Substitutions in a nanobody directed at a Rieske domain

The target is a Rieske domain-containing protein from Pseudomonadota, and the sequence used may represent a single domain of it. The site consists of several strand segments and their neighboring loops, with both hydrophobic and charged side chains.

Target sequence: MTEFKKVTTVEELSPGRCMTAVIDERYIAVFNVDGTFHALDGVCPHQGGLLGNGILNGCIVKCPEHGLRSDVATAAVPGGGLSVKKFAVRVEGSDVLVAMESATKEGQGHEHTNHQ

Starting nanobody (the binder): QVQLVESGGGLVQTGGSLRLSCAASGRTYTIVIIGWFRQAPGKEREFVSSIQWLRGKTFYANSVKGRFTISRDNAKNTVYLQMNSLKAEDTAVYYCAALIRIYGRPPSAESYDYWGQGTQVTVSS

This is the structural model for those sequences.
């Protein structure tokens, strides 16, 4: 059963804004793109900055550490081979909720790596 | 919902060392970043150092880099500021502060949600 946990409210995270919070001992970044909420792993895949501390422009967040751009709707890094884990988001009343067990299969214990 | 209590301040000679503690209580599992700030008489409060609560990544103001070290003891919910090679200009009231949620902008002193009461550090020649 997927459990949704409250991370913020629609009043606290206005359109065009993003944030970082801690849920279940994990940094989570939440983004409000014109009233549509997206949630990603809060840690930038390149150098470990906090994506929710970045600058959101449309669907693109710029990481504050090194300026890496990520698409918050697709969880992809444009023009790169990197991606960020994405979590399901739901709005109930004014509460913005995140399903921590909704992350992509990248969070599973795969043994697909051949070397290193 | 988070309480912060600083300790470890005092009087020390130039070149000496002090270790400040910031004990966090309450809903500490929500903390994103703990920061240290200081304020000397007649000056504005300035950033000293910060640490990401979960990952331990640290940041330092240029004026203290190489002399001060911030660390966290996970079991005690306590952040430390080890201050070495102290100078007269380090004299100030030192405050710890907690960020629970960071909304899109680089954090500044005005962004921090909870503050301790401060502890005085005096460096005498």
């Amino acid at each position: 059963m997927t459990e949704f946990k409250k991370v913020t409210t629609v009043e606290e995270l206005s359109p065009g804004r993003c944030m970082t919070a801690v849920i279940d001992e994990r940094y989570i970044a939440v983004f409000n793109v014109d009233g549509t909420f997206h949630a990603l792993d809060g840690v930038c895949p390149h150098q470990g900055g906090l994506l929710g501390n970045g600058i959101l422009n449309g669907c693109i967040v710029k990481c504050p550490e090194h300026g890496l751009r990520s698409d918050v709707a697709t969880a992809a890094v444009p023009g790169g081979g990197l991606s960020v884990k994405k979590f399901a988001v739901r709005v109930e009343g004014s509460d913005v909720l995140v399903a921590m067990e909704s992350a992509t299969k990248e969070g599973q214990g795969h043994e697909h790596t051949n070397h290193q | 919902q988070v309480q912060l209590v600083e300790s470890g301040g005092g009087l020390v000679q130039t070149g000496g060392s002090l270790r400040l503690s910031c004990a966090a209580s309450g809903r500490t599992y929500t903390i994103v970043i703990i920061g240290w700030f200081r304020q000397a008489p007649g000056k504005e409060r300035e950033f000293v150092s910060s640490i990401q609560w979960l990952r331990g990544k640290t940041f330092y103001a240029n004026s203290v880099k190489g002399r001060f070290t911030i660390s966290r003891d996970n079991a005690k919910n306590t952040v430390y500021l080890q201050m070495n090679s102290l100078k007269a200009e380090d004299t100030a009231v030192y405050y710890c502060a907690a960020l629970i949620r960071i909304y899109g902008r680089p954090p500044s002193a005005e962004s921090y949600d909870y503050w301790g009461q401060g502890t005085q550090v005096t460096v005498s020649s």

Numbering is sequential along each chain and follows no antibody scheme. All structures and effects on binding are computed, not measured. Each design is made from the running best and compared with it.

The first design is Arg55Tyr + Leu99Ile. Binder Arg55, in CDR2, rests against target Tyr27 and Val43, while Leu99, in CDR3, has no consistent contact. With these substitutions, predicted affinity rises, and the design becomes the running best. Tyr55 keeps both partners and Ile99 stays off the interface, although binder Arg101 loses its salt bridge to target Glu12. An uncharged side chain plausibly suits the hydrophobic patch better than arginine, but the two substitutions cannot be separated.

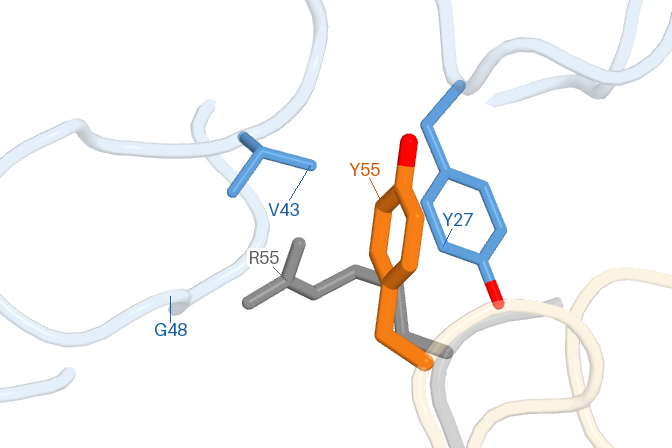
Arg55Tyr beside target Tyr27, Val43 and Gly48, with the old side chain gray, the new one orange and target residues blue. Each close-up shows one of several predicted models, with close polar atoms joined by dashes; some don't hold up in repeat predictions, and the text doesn't count them.

Tyr55Phe + Arg105Asn alters the tyrosine on that patch and a CDR3 arginine that grazes target Asn53. It yields a binder predicted to grip the target far less firmly, and is set aside. No reliable pose emerges. Since only a hydroxyl and a peripheral side chain change, the earlier contacts do not explain so large a loss.

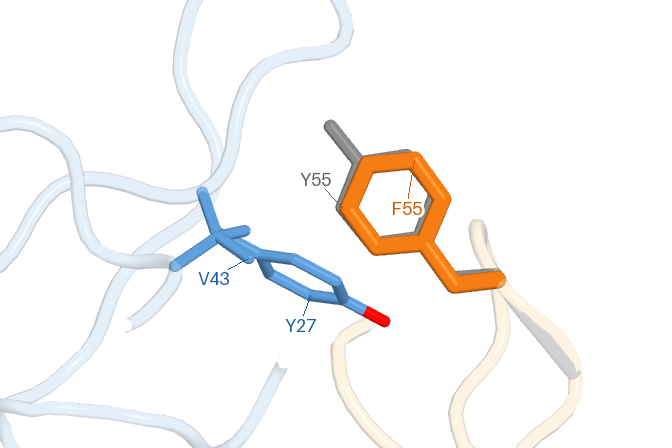
Tyr55Phe with target Tyr27 and Val43.

In Leu54Pro + Pro106Gly + Pro107Gln, the CDR2 leucine lies against target Val22, Glu25, Arg26 and Tyr27, and its backbone hydrogen-bonds to Tyr27. Both CDR3 prolines merely brush target Asn53. Applied to the running best, the set strongly disfavors predicted binding and is dropped. The binder cannot be placed with confidence. Proline lacks an amide hydrogen and may distort CDR2, while removing two prolines may loosen CDR3.

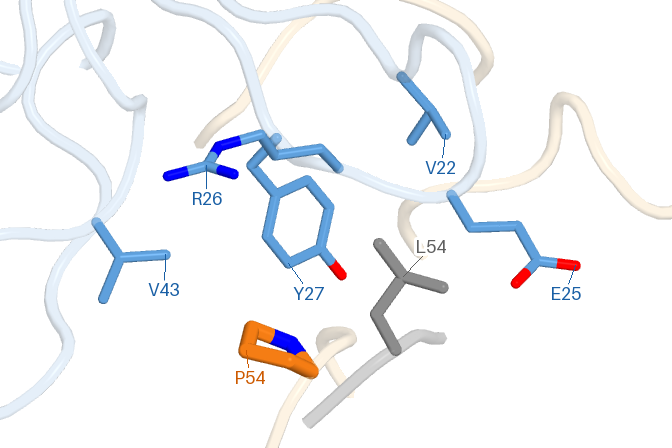
Leu54Pro, overlaid on the earlier design's pose, with target Val22, Glu25, Arg26, Tyr27 and Val43.

Tyr29Leu + Ile31Ala + Val32Ile changes CDR1. Tyr29 and Ile31 lightly touch target Val22, whereas Val32 contacts Ala21, Val22 and Tyr27 and makes a backbone hydrogen bond to Tyr27. According to the prediction, the binder becomes much worse at holding the target, so the running best stands. The pose is uncertain. Crowding at position 32 and lost support for the loop are both possible causes.

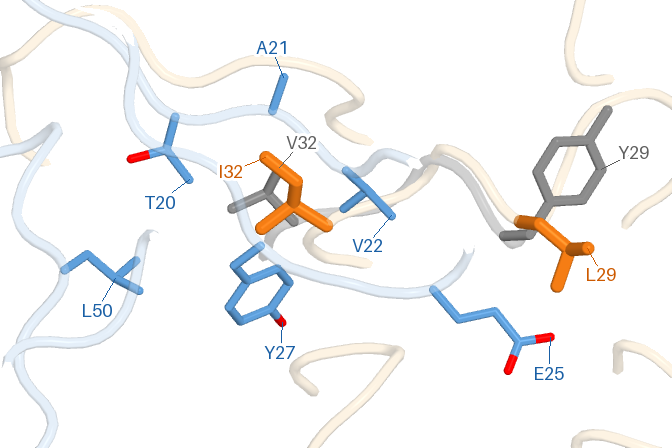
Val32Ile and Tyr29Leu near target Thr20, Ala21, Val22, Glu25, Tyr27 and Leu50.

Ile33Ala + Tyr55Arg + Tyr103Arg spans all three CDRs. Ile33 touches target Leu50, and Tyr55 covers Tyr27 and Val43. Tyr103 hydrogen-bonds to target Thr8 and Glu12 and nestles against Glu12, Leu13 and Met19. In the evaluation, the combination severely hurts modelled binding and is discarded. No dependable complex results. The starting design accommodates Arg55, so suspicion falls mainly on the smaller residue at 33 and the missing ring at 103.

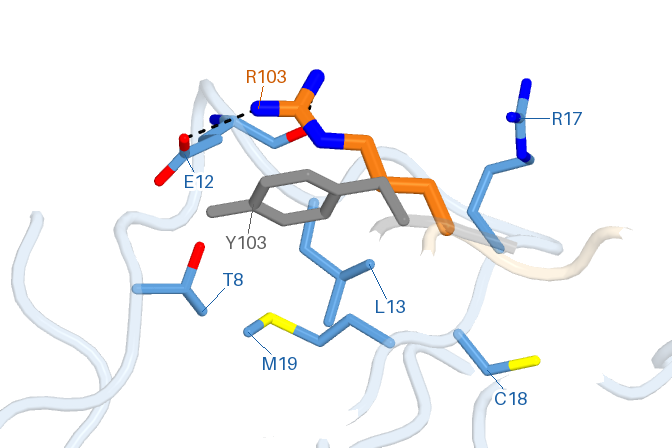
Tyr103Arg with target Thr8, Glu12, Leu13, Arg17, Cys18 and Met19.

Next comes Gln52Leu + Ile102Leu + Asp113Asn. Gln52, in CDR2, contacts target Tyr27 and Leu50 and hydrogen-bonds to the Gly48 backbone. In CDR3, Ile102 pairs its backbone with that of target Thr20 and leans on Asn53, while Asp113 has no regular partner. This variant's predicted binding outperforms the running best, which it replaces. Leu52 retains only the Leu50 contact, Leu102 reproduces the isoleucine's contacts, and Asn113 remains uninvolved. Pairing leucine with leucine may outweigh the lost hydrogen bond, though no substitution can be credited alone.

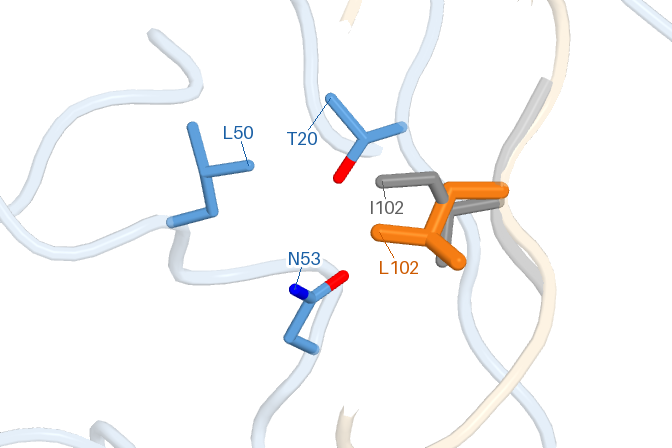
Ile102Leu with target Thr20, Leu50 and Asn53.

Leu54Gly + Lys57Thr + Arg105Asp replaces the leucine lying on target Val22 and Glu25 to Tyr27, a CDR2 lysine salt-bridged to target Glu65, and an arginine skimming target Asn53 and Ile55. With these substitutions, predicted affinity falls sharply, and they are not kept. The prediction settles on no clear pose. Glycine would strip away the leucine's broad packing, although the two charge changes may also contribute.

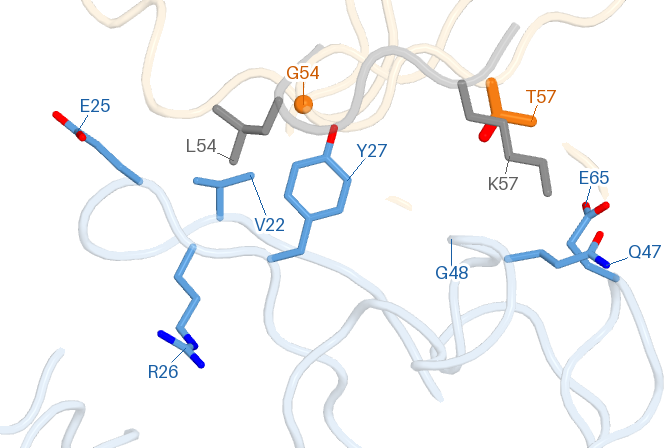
Leu54Gly and Lys57Thr with target Val22, Glu25, Arg26, Tyr27, Gln47, Gly48 and Glu65.

Pro106Ile changes one of the prolines in marginal contact with target Asn53. It yields a binder expected to grip the target about as firmly as the running best, which stays in place. Ile106 makes no lasting contact, suggesting that this position contributes little and does not require proline's rigidity.

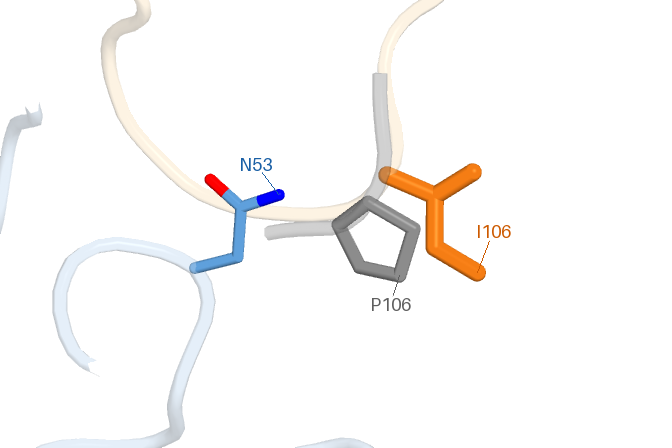
Pro106Ile near target Asn53.

Tyr29His exchanges the CDR1 ring that just reaches target Val22. Applied to the running best, it is essentially neutral for predicted binding and is not adopted. His29 makes the same faint contact, so this edge position appears to accept a smaller, more polar ring.

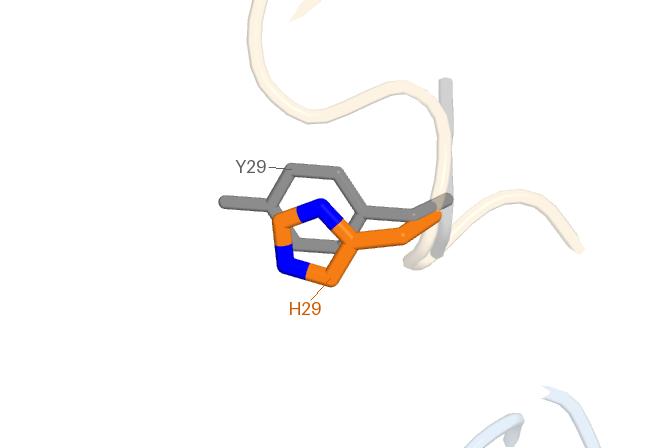
Tyr29His, with no target residue close enough to be drawn.

In Leu52Tyr + Phe59His + Gly104Arg, Leu52 sits on target Leu50, Phe59 of CDR2 grazes target Glu65, and Gly104 of CDR3 forms a backbone hydrogen bond with the backbone of target Cys18. According to the prediction, the binder becomes far worse at holding the target, and the set is rejected. No trustworthy placement is found. The added bulk at 52 or 104 may not fit, particularly where glycine lets the backbones approach closely.

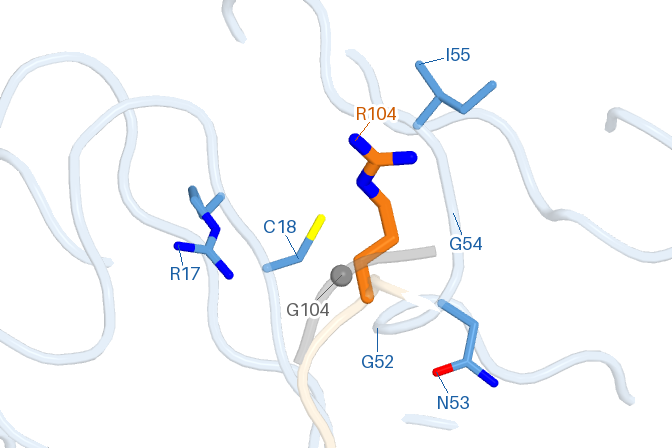
Gly104Arg with target Arg17, Cys18, Gly52, Asn53, Gly54 and Ile55.

Pro107Asp replaces the other proline bordering target Asn53. Evaluated alone, it helps predicted binding and is carried forward as the running best. Asp107 has no stable target contact, but binder Tyr103 gains a backbone hydrogen bond to target Arg17, while Gly104 loses its bond to Cys18. The benefit therefore seems indirect, perhaps arising from a small resettling of CDR3.

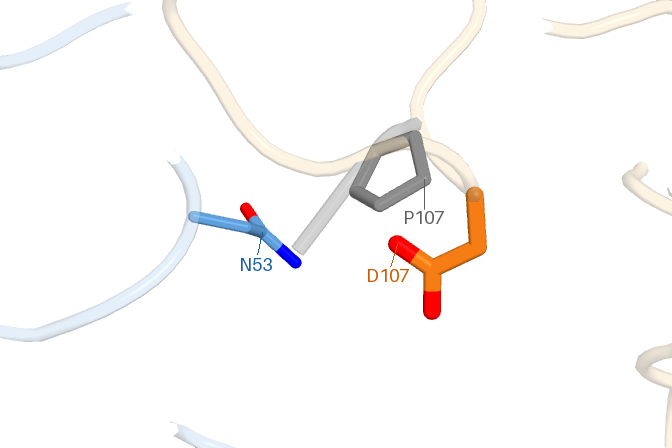
Pro107Asp near target Asn53.

Leu54Gly + Tyr103Arg involves the leucine spanning target Val22 and Glu25 to Tyr27, and the tyrosine engaging target Thr8, Glu12, Leu13, Arg17 and Met19. The variant's modelled binding greatly underperforms the running best, and it goes no further. Its pose is unresolved. Both residues probably act as anchors, and arginine's possible attraction to Glu12 does not rescue the pair, but their individual costs remain unknown.

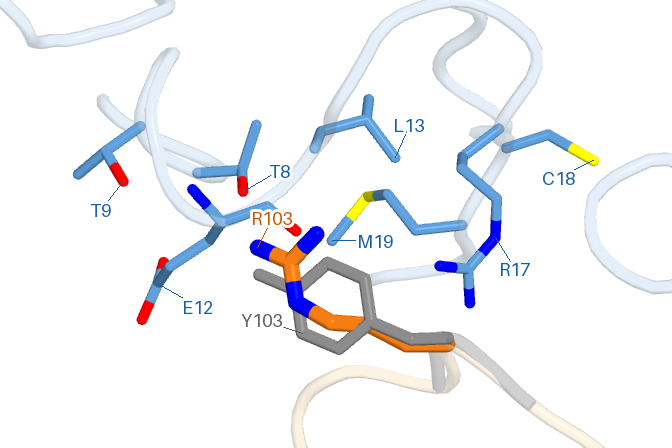
Tyr103Arg, overlaid on the earlier design's pose, with target Thr8, Thr9, Glu12, Leu13, Arg17, Cys18 and Met19.

Leu102Phe enlarges the residue that pairs with the target Thr20 backbone and rests on Asn53. With this substitution, predicted affinity falls, so leucine stays. Phe102 keeps those contacts and adds packing against Thr20 and Leu50. The backbones of binder residues 102 and 104 now hydrogen-bond to Asn53, but Tyr103 loses its bond to Arg17. The ring may displace the loop, so that additional contacts come with a poorer fit.

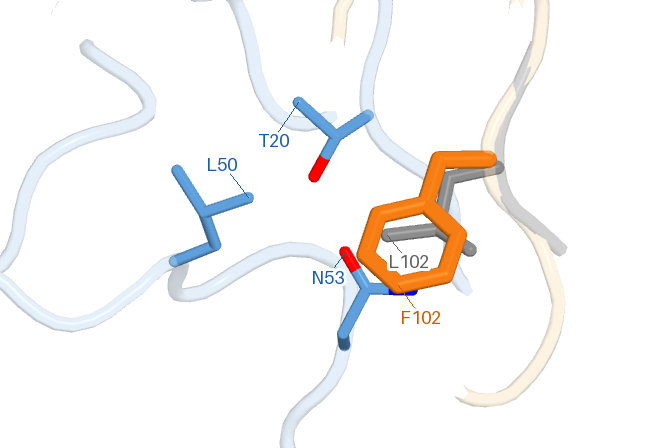
Leu102Phe with target Thr20, Leu50 and Asn53.

Leu102Tyr starts from the same leucine and its contacts with target Thr20 and Asn53. It yields a binder predicted to grip the target much less firmly, and is also set aside. Tyr102 gains and loses the same contacts as phenylalanine, so these do not explain the larger penalty. The hydroxyl may add crowding or be costly to bury.

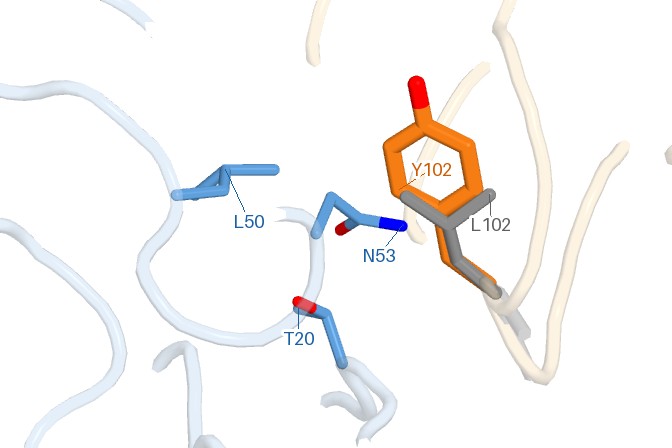
Leu102Tyr with target Thr20, Leu50 and Asn53.

In Tyr55Ile + Lys57Asp + Pro106Ser, Tyr55 lies on target Tyr27 and Val43, Lys57 forms the salt bridge to Glu65, and Pro106 brushes Asn53. Applied to the running best, the set leaves predicted binding about level and is not retained. Ile55 covers the same patch, Asp57 abandons Glu65 and only skims target Gly49, and Ser106 has no persistent contact. Unless opposing effects cancel, neither the ring at 55 nor the salt bridge is essential.

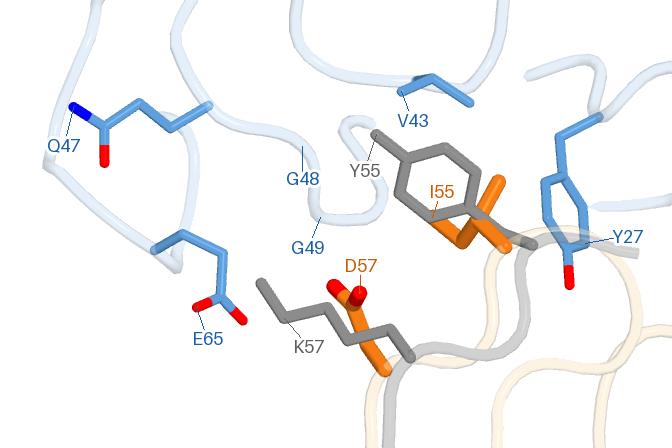
Tyr55Ile and Lys57Asp with target Tyr27, Val43, Gln47, Gly48, Gly49 and Glu65.

The best design overall carries Gln52Leu + Arg55Tyr + Leu99Ile + Ile102Leu + Pro107Asp + Asp113Asn. It is predicted to bind far better than the starting nanobody, although confidence in its modelled interface is only moderate.

Final sequence: QVQLVESGGGLVQTGGSLRLSCAASGRTYTIVIIGWFRQAPGKEREFVSSILWLYGKTFYANSVKGRFTISRDNAKNTVYLQMNSLKAEDTAVYYCAAIIRLYGRPDSAESYNYWGQGTQVTVSS

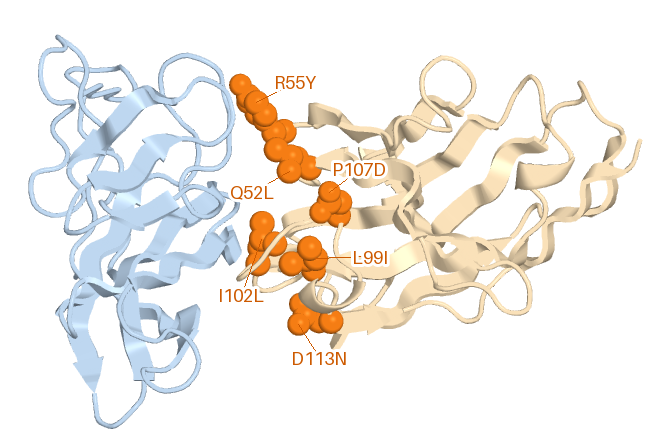
The final complex, with the target pale blue, the binder pale orange and side chains that differ from the start as orange spheres.

For this target, the predictions favor a binder that engages two neighboring surfaces. Around target Tyr27, binder Val32, Trp53 and Leu54 supply backbone hydrogen bonds, with Val32 and Leu54 adding aliphatic packing. Leucine at 52 meets target Leu50, and tyrosine or isoleucine at 55 covers Tyr27 and Val43. On the other surface, binder Tyr103 offers a ring to target Leu13 and Met19 and hydrogen bonds to Thr8 and Glu12, while Arg101 also rests on Met19. Position 102 pairs with the target Thr20 backbone and suits leucine or isoleucine, and aspartate is preferred to proline at 107. Positions 29 and 106, and apparently 57, allow some latitude.

The clearest thing to avoid, by these predictions, is an aromatic side chain at 102. Replacing Val32, Leu54, Tyr103, Gly104 or the lightly touching Arg105 also accompanies large predicted losses, but always alongside other substitutions, so keeping these residues is a precaution rather than an established requirement.